Interviewer: The target is an ArsR family transcriptional regulator: MTESSLVTDRRRAADEHTPANCTPDSRSVAVRLAALSHPARIEILKHLSASRSCCCREVVEHLDLAQSTVSQHLKILVEAGLIRFEPDRQRSRYELDRAALADVSASLAALVDSCCSGR

The starting design is a 91-residue minibinder: GMSVRERIRRFLDYVFAQENVRSRYLDAMFVLDAVYDEIGDDEEIERAKAVILRGIDEGKSSEETLDELMSAGLSDEMLEAIAERAERLLQ

Predicted complex (target, then binder):
Amino acid sequence: MTESSLVTDRRRAADEHTPANCTPDSRSVAVRLAALSHPARIEILKHLSASRSCCCREVVEHLDLAQSTVSQHLKILVEAGLIRFEPDRQRSRYELDRAALADVSASLAALVDSCCSGR
Amino acid sequence: GMSVRERIRRFLDYVFAQENVRSRYLDAMFVLDAVYDEIGDDEEIERAKAVILRGIDEGKSSEETLDELMSAGLSDEMLEAIAERAERLLQ
């Protein structure tokens, strides 16, 4: 029994439950895992983990990729919630969302535990 | 072909069609940061950013934002750079 009507307009913190065909939690995890599924995006995350923040130009220089390619990767990571985006007077800055990345790790570990180690 | 105004109009139509404010900001700032890296004129790029981000924040239309941008006193070099970088985003 799913309560689709009650959670559509806001988060129900006390009822972090779930729904329907594909739970919102599963879709969120899938989006974040898809965002990780590219070697350049993994390298971006590693670079951001070593820095407080970077602008797009710094990432371009680090990866030796075209700026439009780096911009697309940064957009994917921001939209998945794995990095934060801050516009600025000169250059926008990007910063790793460490909690979001840890949540992905925990979600994957829970999936593996549920599917494999429960025997 | 297309005038600088129409090329920028297509960019703003694309930006303002994004689903949420953050996606609109991302697409706008990818272009504007690239222009800053190319030209490096803090005063003009700040004016362009202010117009576009205000249009997003205040829920203006892409057409209203375009009119304000074309009236912001930006040099032809700045307008052309915006149009060229925007076209790369749209490809």

Where does it sit?

Designer: All structures and changes in binding here are computed, not measured. The binder lays its second helix across the target. Binder Tyr25, Leu26, Met29 and Phe30 cover a largely hydrophobic patch including target Leu74, Val78 and Phe85. Further along, binder Asp33 hydrogen bonds to target Ser92, and binder Asp37 forms a salt bridge with target Arg91.

Interviewer: What does L26R/D33P/D37N/D42Y do?

Designer: It is predicted to destabilize the complex severely, and no reliable binding mode emerges. The variant puts a charge against target Val78 and Phe85, places proline within the contact helix, and neutralizes the partner of target Arg91. Any of these could be responsible.

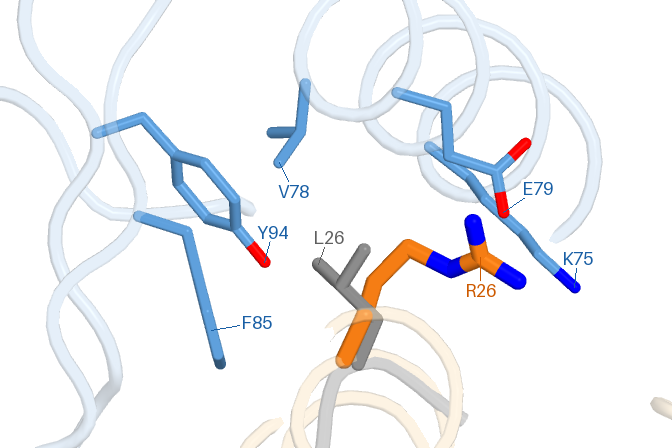
L26R overlaid on the earlier pose near target Val78 and Phe85, with the old side chain gray, the new one orange and target residues blue. These views use one predicted model apiece and draw its polar contacts as dashes; the text counts only contacts that most of the models share.

Interviewer: And L26F alone?

Designer: It underperforms the starting design in silico. Leucine rests on target Val78 and Phe85, whereas phenylalanine leaves Val78 and adds Leu74, Lys75 and Tyr94. Binder Tyr25 loses target Pro87, and binder Phe30 loses target Leu74, so the ring may crowd its neighbors.

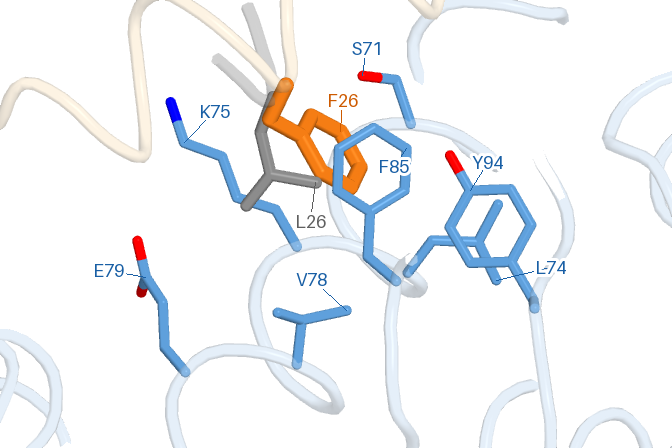
L26F among target Leu74, Lys75, Val78, Phe85 and Tyr94.

Interviewer: How about R22T/S23Q/A34F/K49R?

Designer: This variant is predicted to stabilize the complex and becomes the current lead. Where alanine only grazed target Gln67, Phe34 also reaches Cys56, Arg57 and Val60. Binder Gln23 keeps serine's hydrogen bond to target Glu79 and leans on Lys75. Binder Thr22 largely releases target Val78, and Arg49 retains only lysine's bond to the target Gln90 backbone. Filling space at position 34 plausibly helps, but no mutation is isolated.

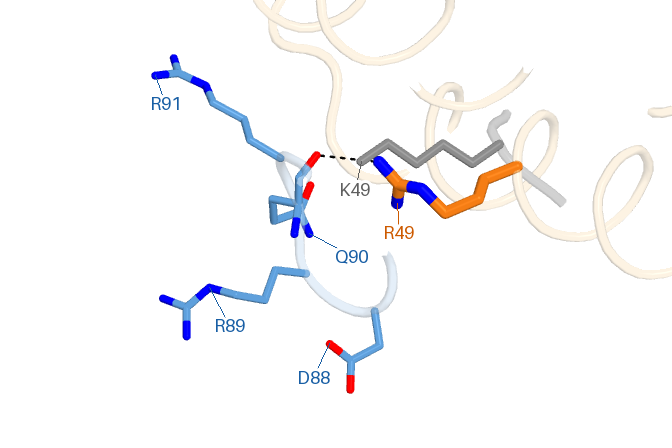
K49R beside target Asp88, Arg89, Gln90 and Arg91.

Interviewer: What happens with Q18S/E19D/T22D/R49Y on that lead?

Designer: It underperforms badly in silico, with no dependable pose. It replaces binder Gln18 and Arg49, which hydrogen bond to target Lys75 and the Gln90 backbone, and adds an acid that might repel target Glu79. Their effects cannot be separated.

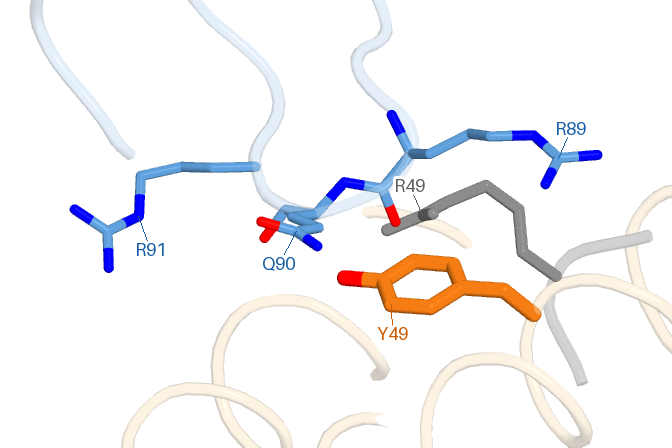
R49Y beside target Arg89, Gln90 and Arg91.

Interviewer: And Q18Y by itself?

Designer: It is predicted to destabilize the complex strongly. Yet tyrosine in this binder loop hydrogen bonds to target Lys75 as glutamine does, and binder Asp33 gains contact with target Cys56. The contacts do not explain the result.

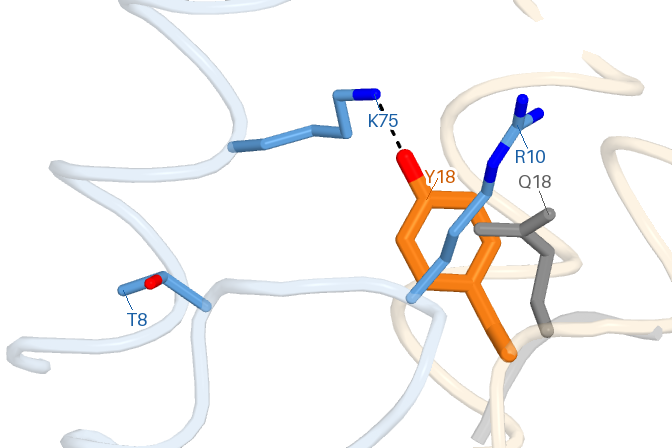
Q18Y with target Thr8, Arg10 and Lys75.

Interviewer: What about L89F, in the binder's fifth helix?

Designer: It outperforms the current lead in silico and is carried forward. Leucine only brushes target Gln67, Ser68 and Ser71, while phenylalanine lies against them, probably because its broad ring spans the gap. Elsewhere, binder Asn20 and Thr22 settle against target Lys75, while hydrogen bonds from binder Gln18 to Lys75 and binder Gln23 to target Glu79 disappear.

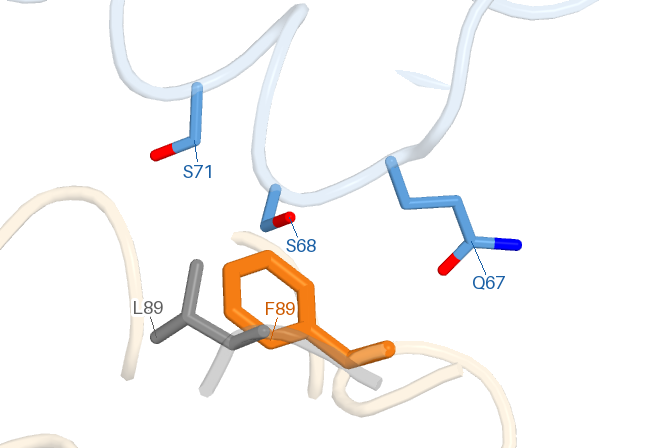
L89F facing target Gln67, Ser68 and Ser71.

Interviewer: How does R85D fare in the same helix?

Designer: It roughly ties the current lead in silico and is not kept. Binder Arg85 sits near the like charge of target Arg57. Aspartate removes that pairing but finds no lasting partner, suggesting that the repulsion costs little.

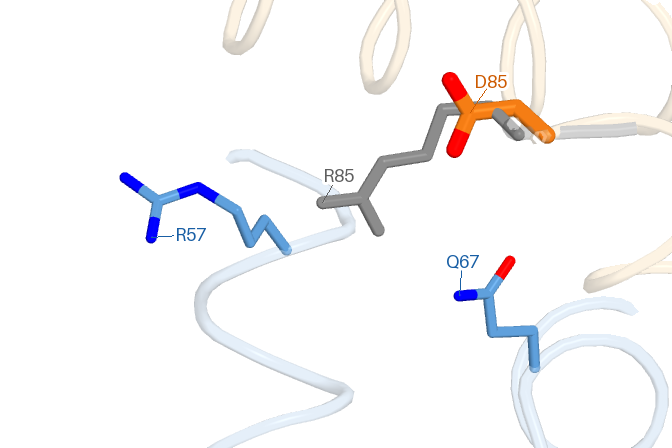
R85D with target Arg57 and Gln67.

Interviewer: And F89Q?

Designer: Predicted stability is about unchanged, so phenylalanine stays. Glutamine replaces the ring's packing with hydrogen bonds to target Gln67 and Ser71. This polar surface seems to accept either kind of contact.

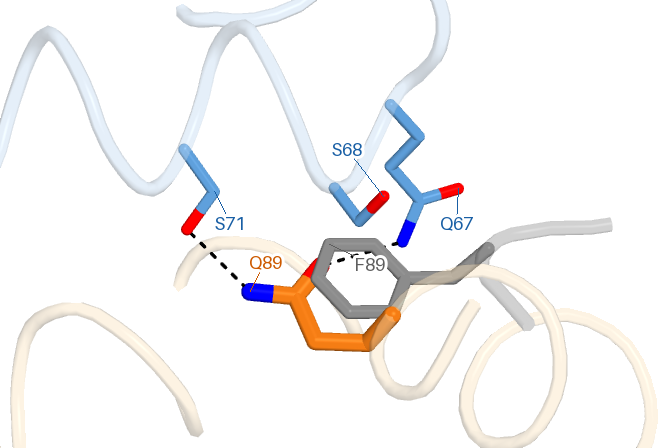
F89Q beside target Gln67, Ser68 and Ser71.

Interviewer: What comes of Y14E/D27H/F30R/F89Y?

Designer: It is predicted to destabilize the complex greatly, leaving the binder's placement uncertain. In the current lead, binder Phe30 nestles among target Cys56, Val60, Gln67, Val70 and Ser71, and binder Asp27 hydrogen bonds to Ser71. Burying arginine in that pocket could be costly, though the accompanying mutations may contribute.

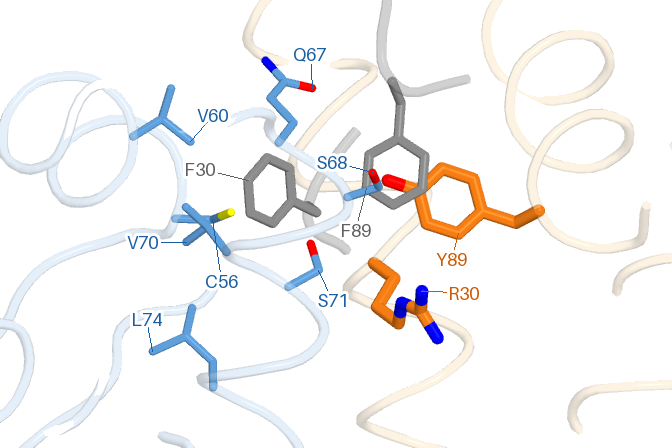
F30R and F89Y with target Cys56, Val60, Gln67, Val70 and Ser71.

Interviewer: What does L26E do?

Designer: It underperforms by a wide margin in silico. Leucine now touches target Leu74, Lys75, Phe85 and Tyr94, and glutamate keeps only Phe85. A carboxylate is expensive to strip of water, which probably makes it unsuitable for this greasy patch, even with a lysine nearby.

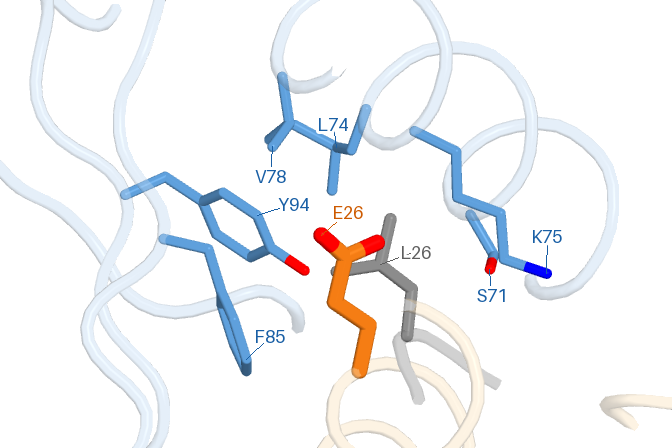
L26E among target Leu74, Lys75, Phe85 and Tyr94.

Interviewer: And F30A?

Designer: This mutation alone is predicted to destabilize the complex severely, and no convincing pose remains. Alanine's methyl group cannot fill the ring's space between target Cys56, Val60 and Val70, which suggests that binder Phe30 is an anchor.

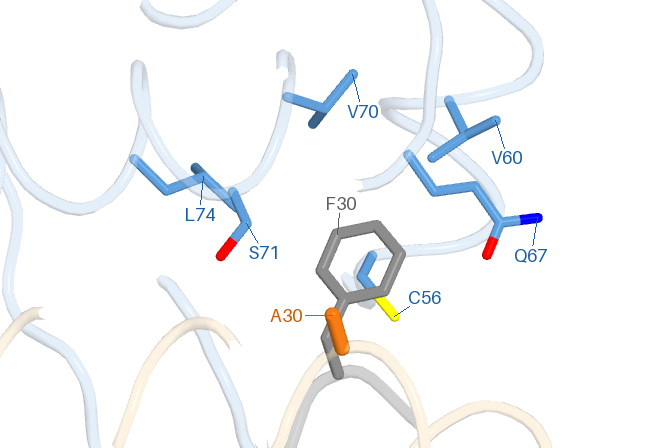
F30A overlaid on the earlier pose, with target Cys56, Val60, Val70 and Leu74.

Interviewer: How about N20T/F30S/F34I/R49V?

Designer: In silico it underperforms heavily, without a trustworthy pose. It removes both rings around target Cys56 and Val60, along with the side chains bonding to target Glu79 and the backbone of Asp88 and Gln90. Given F30A, losing binder Phe30 might suffice, but this variant cannot show that.

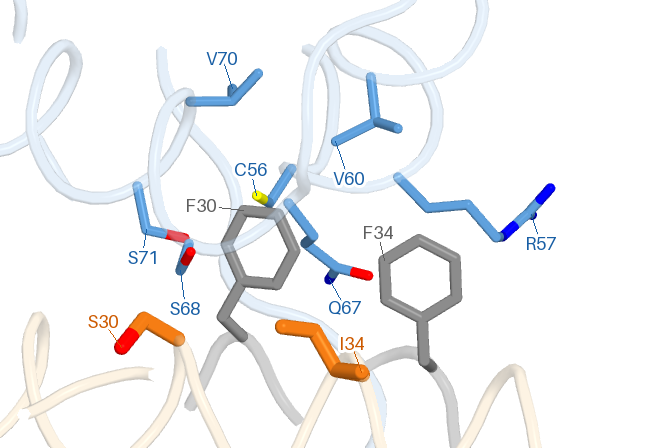
F30S and F34I near target Cys56, Arg57, Val60 and Val70.

Interviewer: What about D42S, in the third helix?

Designer: It makes little predicted difference and is not adopted. Aspartate touches target Gln90, while serine has no steady contact, so that interaction looks dispensable.

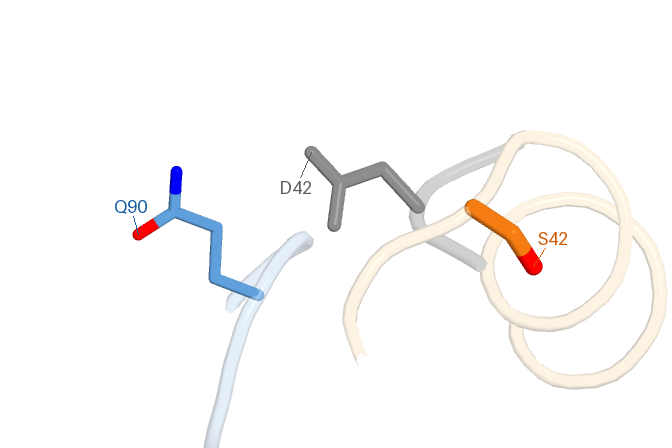
D42S near target Gln90.

Interviewer: And F89R?

Designer: It is predicted to destabilize the complex. Arginine touches and hydrogen bonds to target Ser71, but gives up the ring's contacts with Gln67 and Ser68 and brings positive charge near target Lys75. Since neutral glutamine is tolerated here, charge is a likelier cause than polarity.

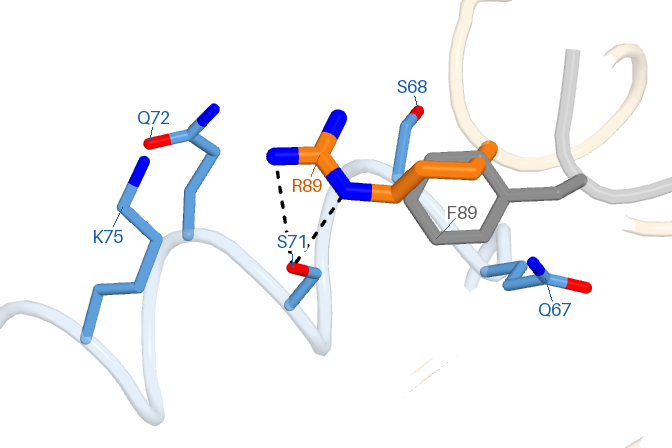
F89R with target Gln67, Ser68, Ser71 and Lys75.

Interviewer: How does D37S fare?

Designer: It underperforms the current lead sharply in silico. Aspartate forms salt bridges with target Arg57 and Arg91. Serine still hydrogen bonds to Arg57, but a neutral hydroxyl apparently cannot replace a negative charge between these arginines.

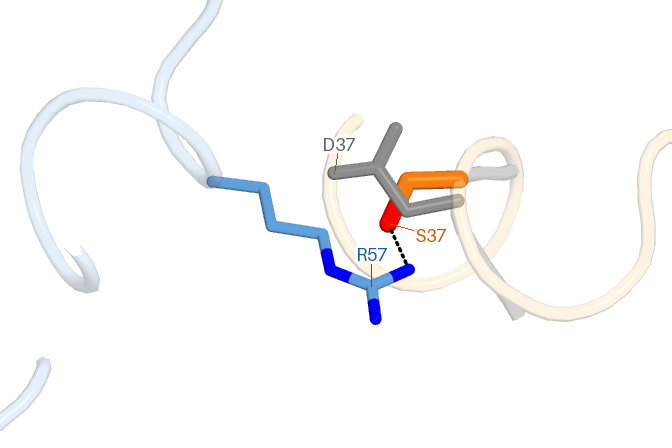
D37S beside target Arg57, with the old binder overlaid on the new pose.

Interviewer: What does L26I do?

Designer: It is predicted to stabilize the complex and becomes the current lead. Like leucine, isoleucine touches target Leu74 and Lys75, but it trades Phe85 and Tyr94 for Ser71 and Val78. It is just as large and similarly hydrophobic, so branching closer to the backbone may simply fit this target helix better.

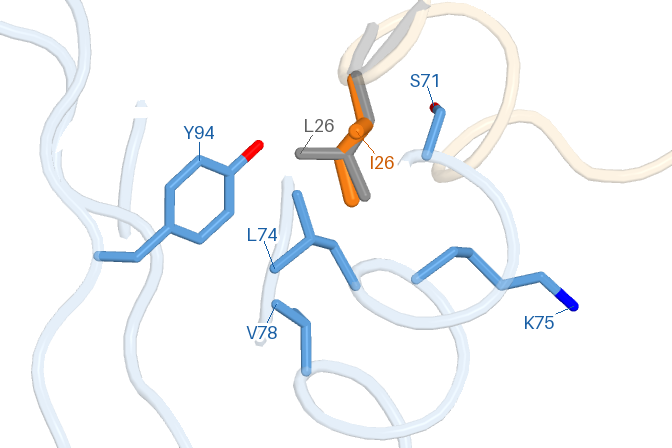
L26I among target Ser71, Leu74, Lys75 and Val78, with the old binder overlaid on the new pose.

Interviewer: And D27K?

Designer: It underperforms drastically in silico, and the binder cannot be placed with confidence. Aspartate hydrogen bonds to target Ser71 and, in some related designs, pairs with Lys75. Lysine is longer and oppositely charged, so it may both break that bond and repel Lys75.

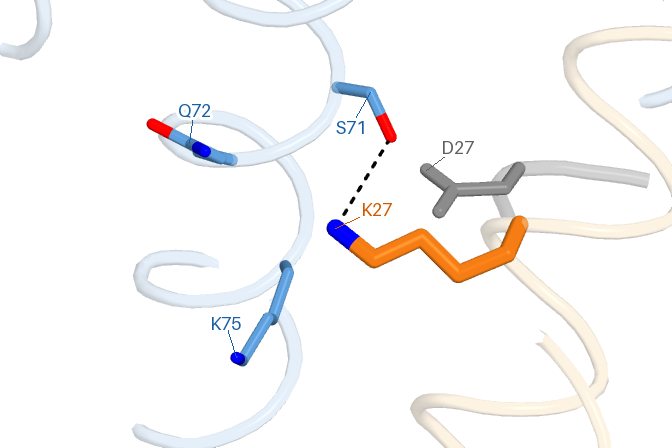
D27K near target Ser71, Gln72 and Lys75.

Interviewer: What about D57R?

Designer: It comes out about level in silico and is not kept. Neither residue at binder position 57 makes a lasting target contact, which probably explains why reversing the charge matters so little.

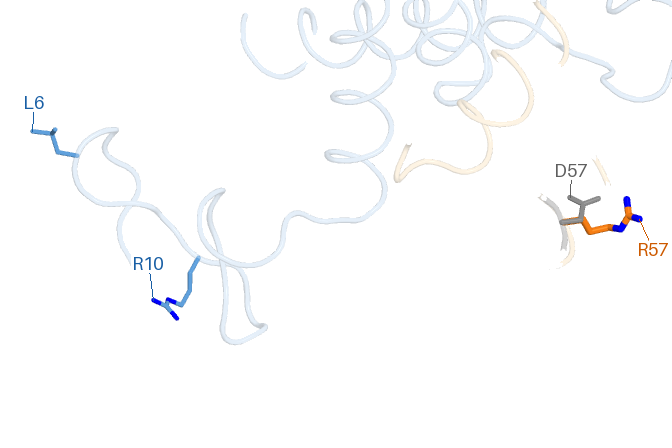
D57R with target Leu6 and Arg10.

Interviewer: Which design is best overall?

Designer: The one carrying R22T/S23Q/L26I/A34F/K49R/L89F. It far outperforms the starting design in silico, with a confidently predicted interface.

Its sequence is: GMSVRERIRRFLDYVFAQENVTQRYIDAMFVLDFVYDEIGDDEEIERARAVILRGIDEGKSSEETLDELMSAGLSDEMLEAIAERAERFLQ

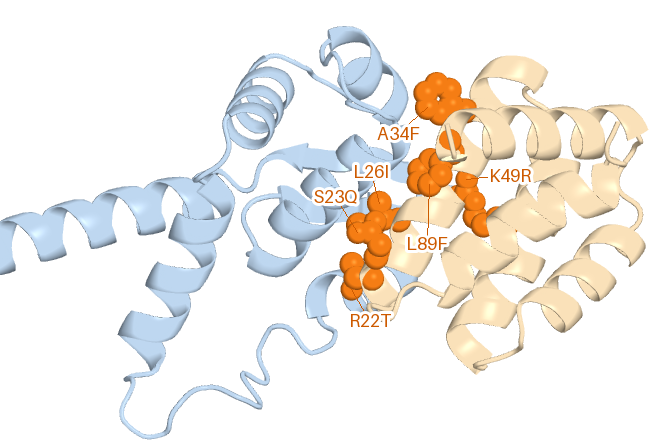
The final complex, with the target pale blue, the binder pale orange and side chains that differ from the start as orange spheres.

Interviewer: So what does this target want from a binder?

Designer: The predictions favor a helix with a hydrophobic center and well-placed acids. Binder position 30 wants a large nonpolar group, here phenylalanine, against target Cys56, Val60 and Val70. Position 26 prefers a medium aliphatic side chain, with isoleucine the best tried. Position 37 wants an acid between target Arg57 and Arg91, while binder Asp27 and Asp33 hydrogen bond to target Ser71 and Ser92, respectively.

At the edge, binder position 89 takes phenylalanine or glutamine against target Gln67 and Ser71. Binder Thr22, Gln23, Phe34 and Arg49 are favored as a group, though their individual contributions, like that of Asp33, remain unresolved.

The predictions argue against glutamate or phenylalanine at binder position 26, shrinking Phe30, neutralizing Asp37, tyrosine at 18, and positive charge at 27 or 89, near target Lys75.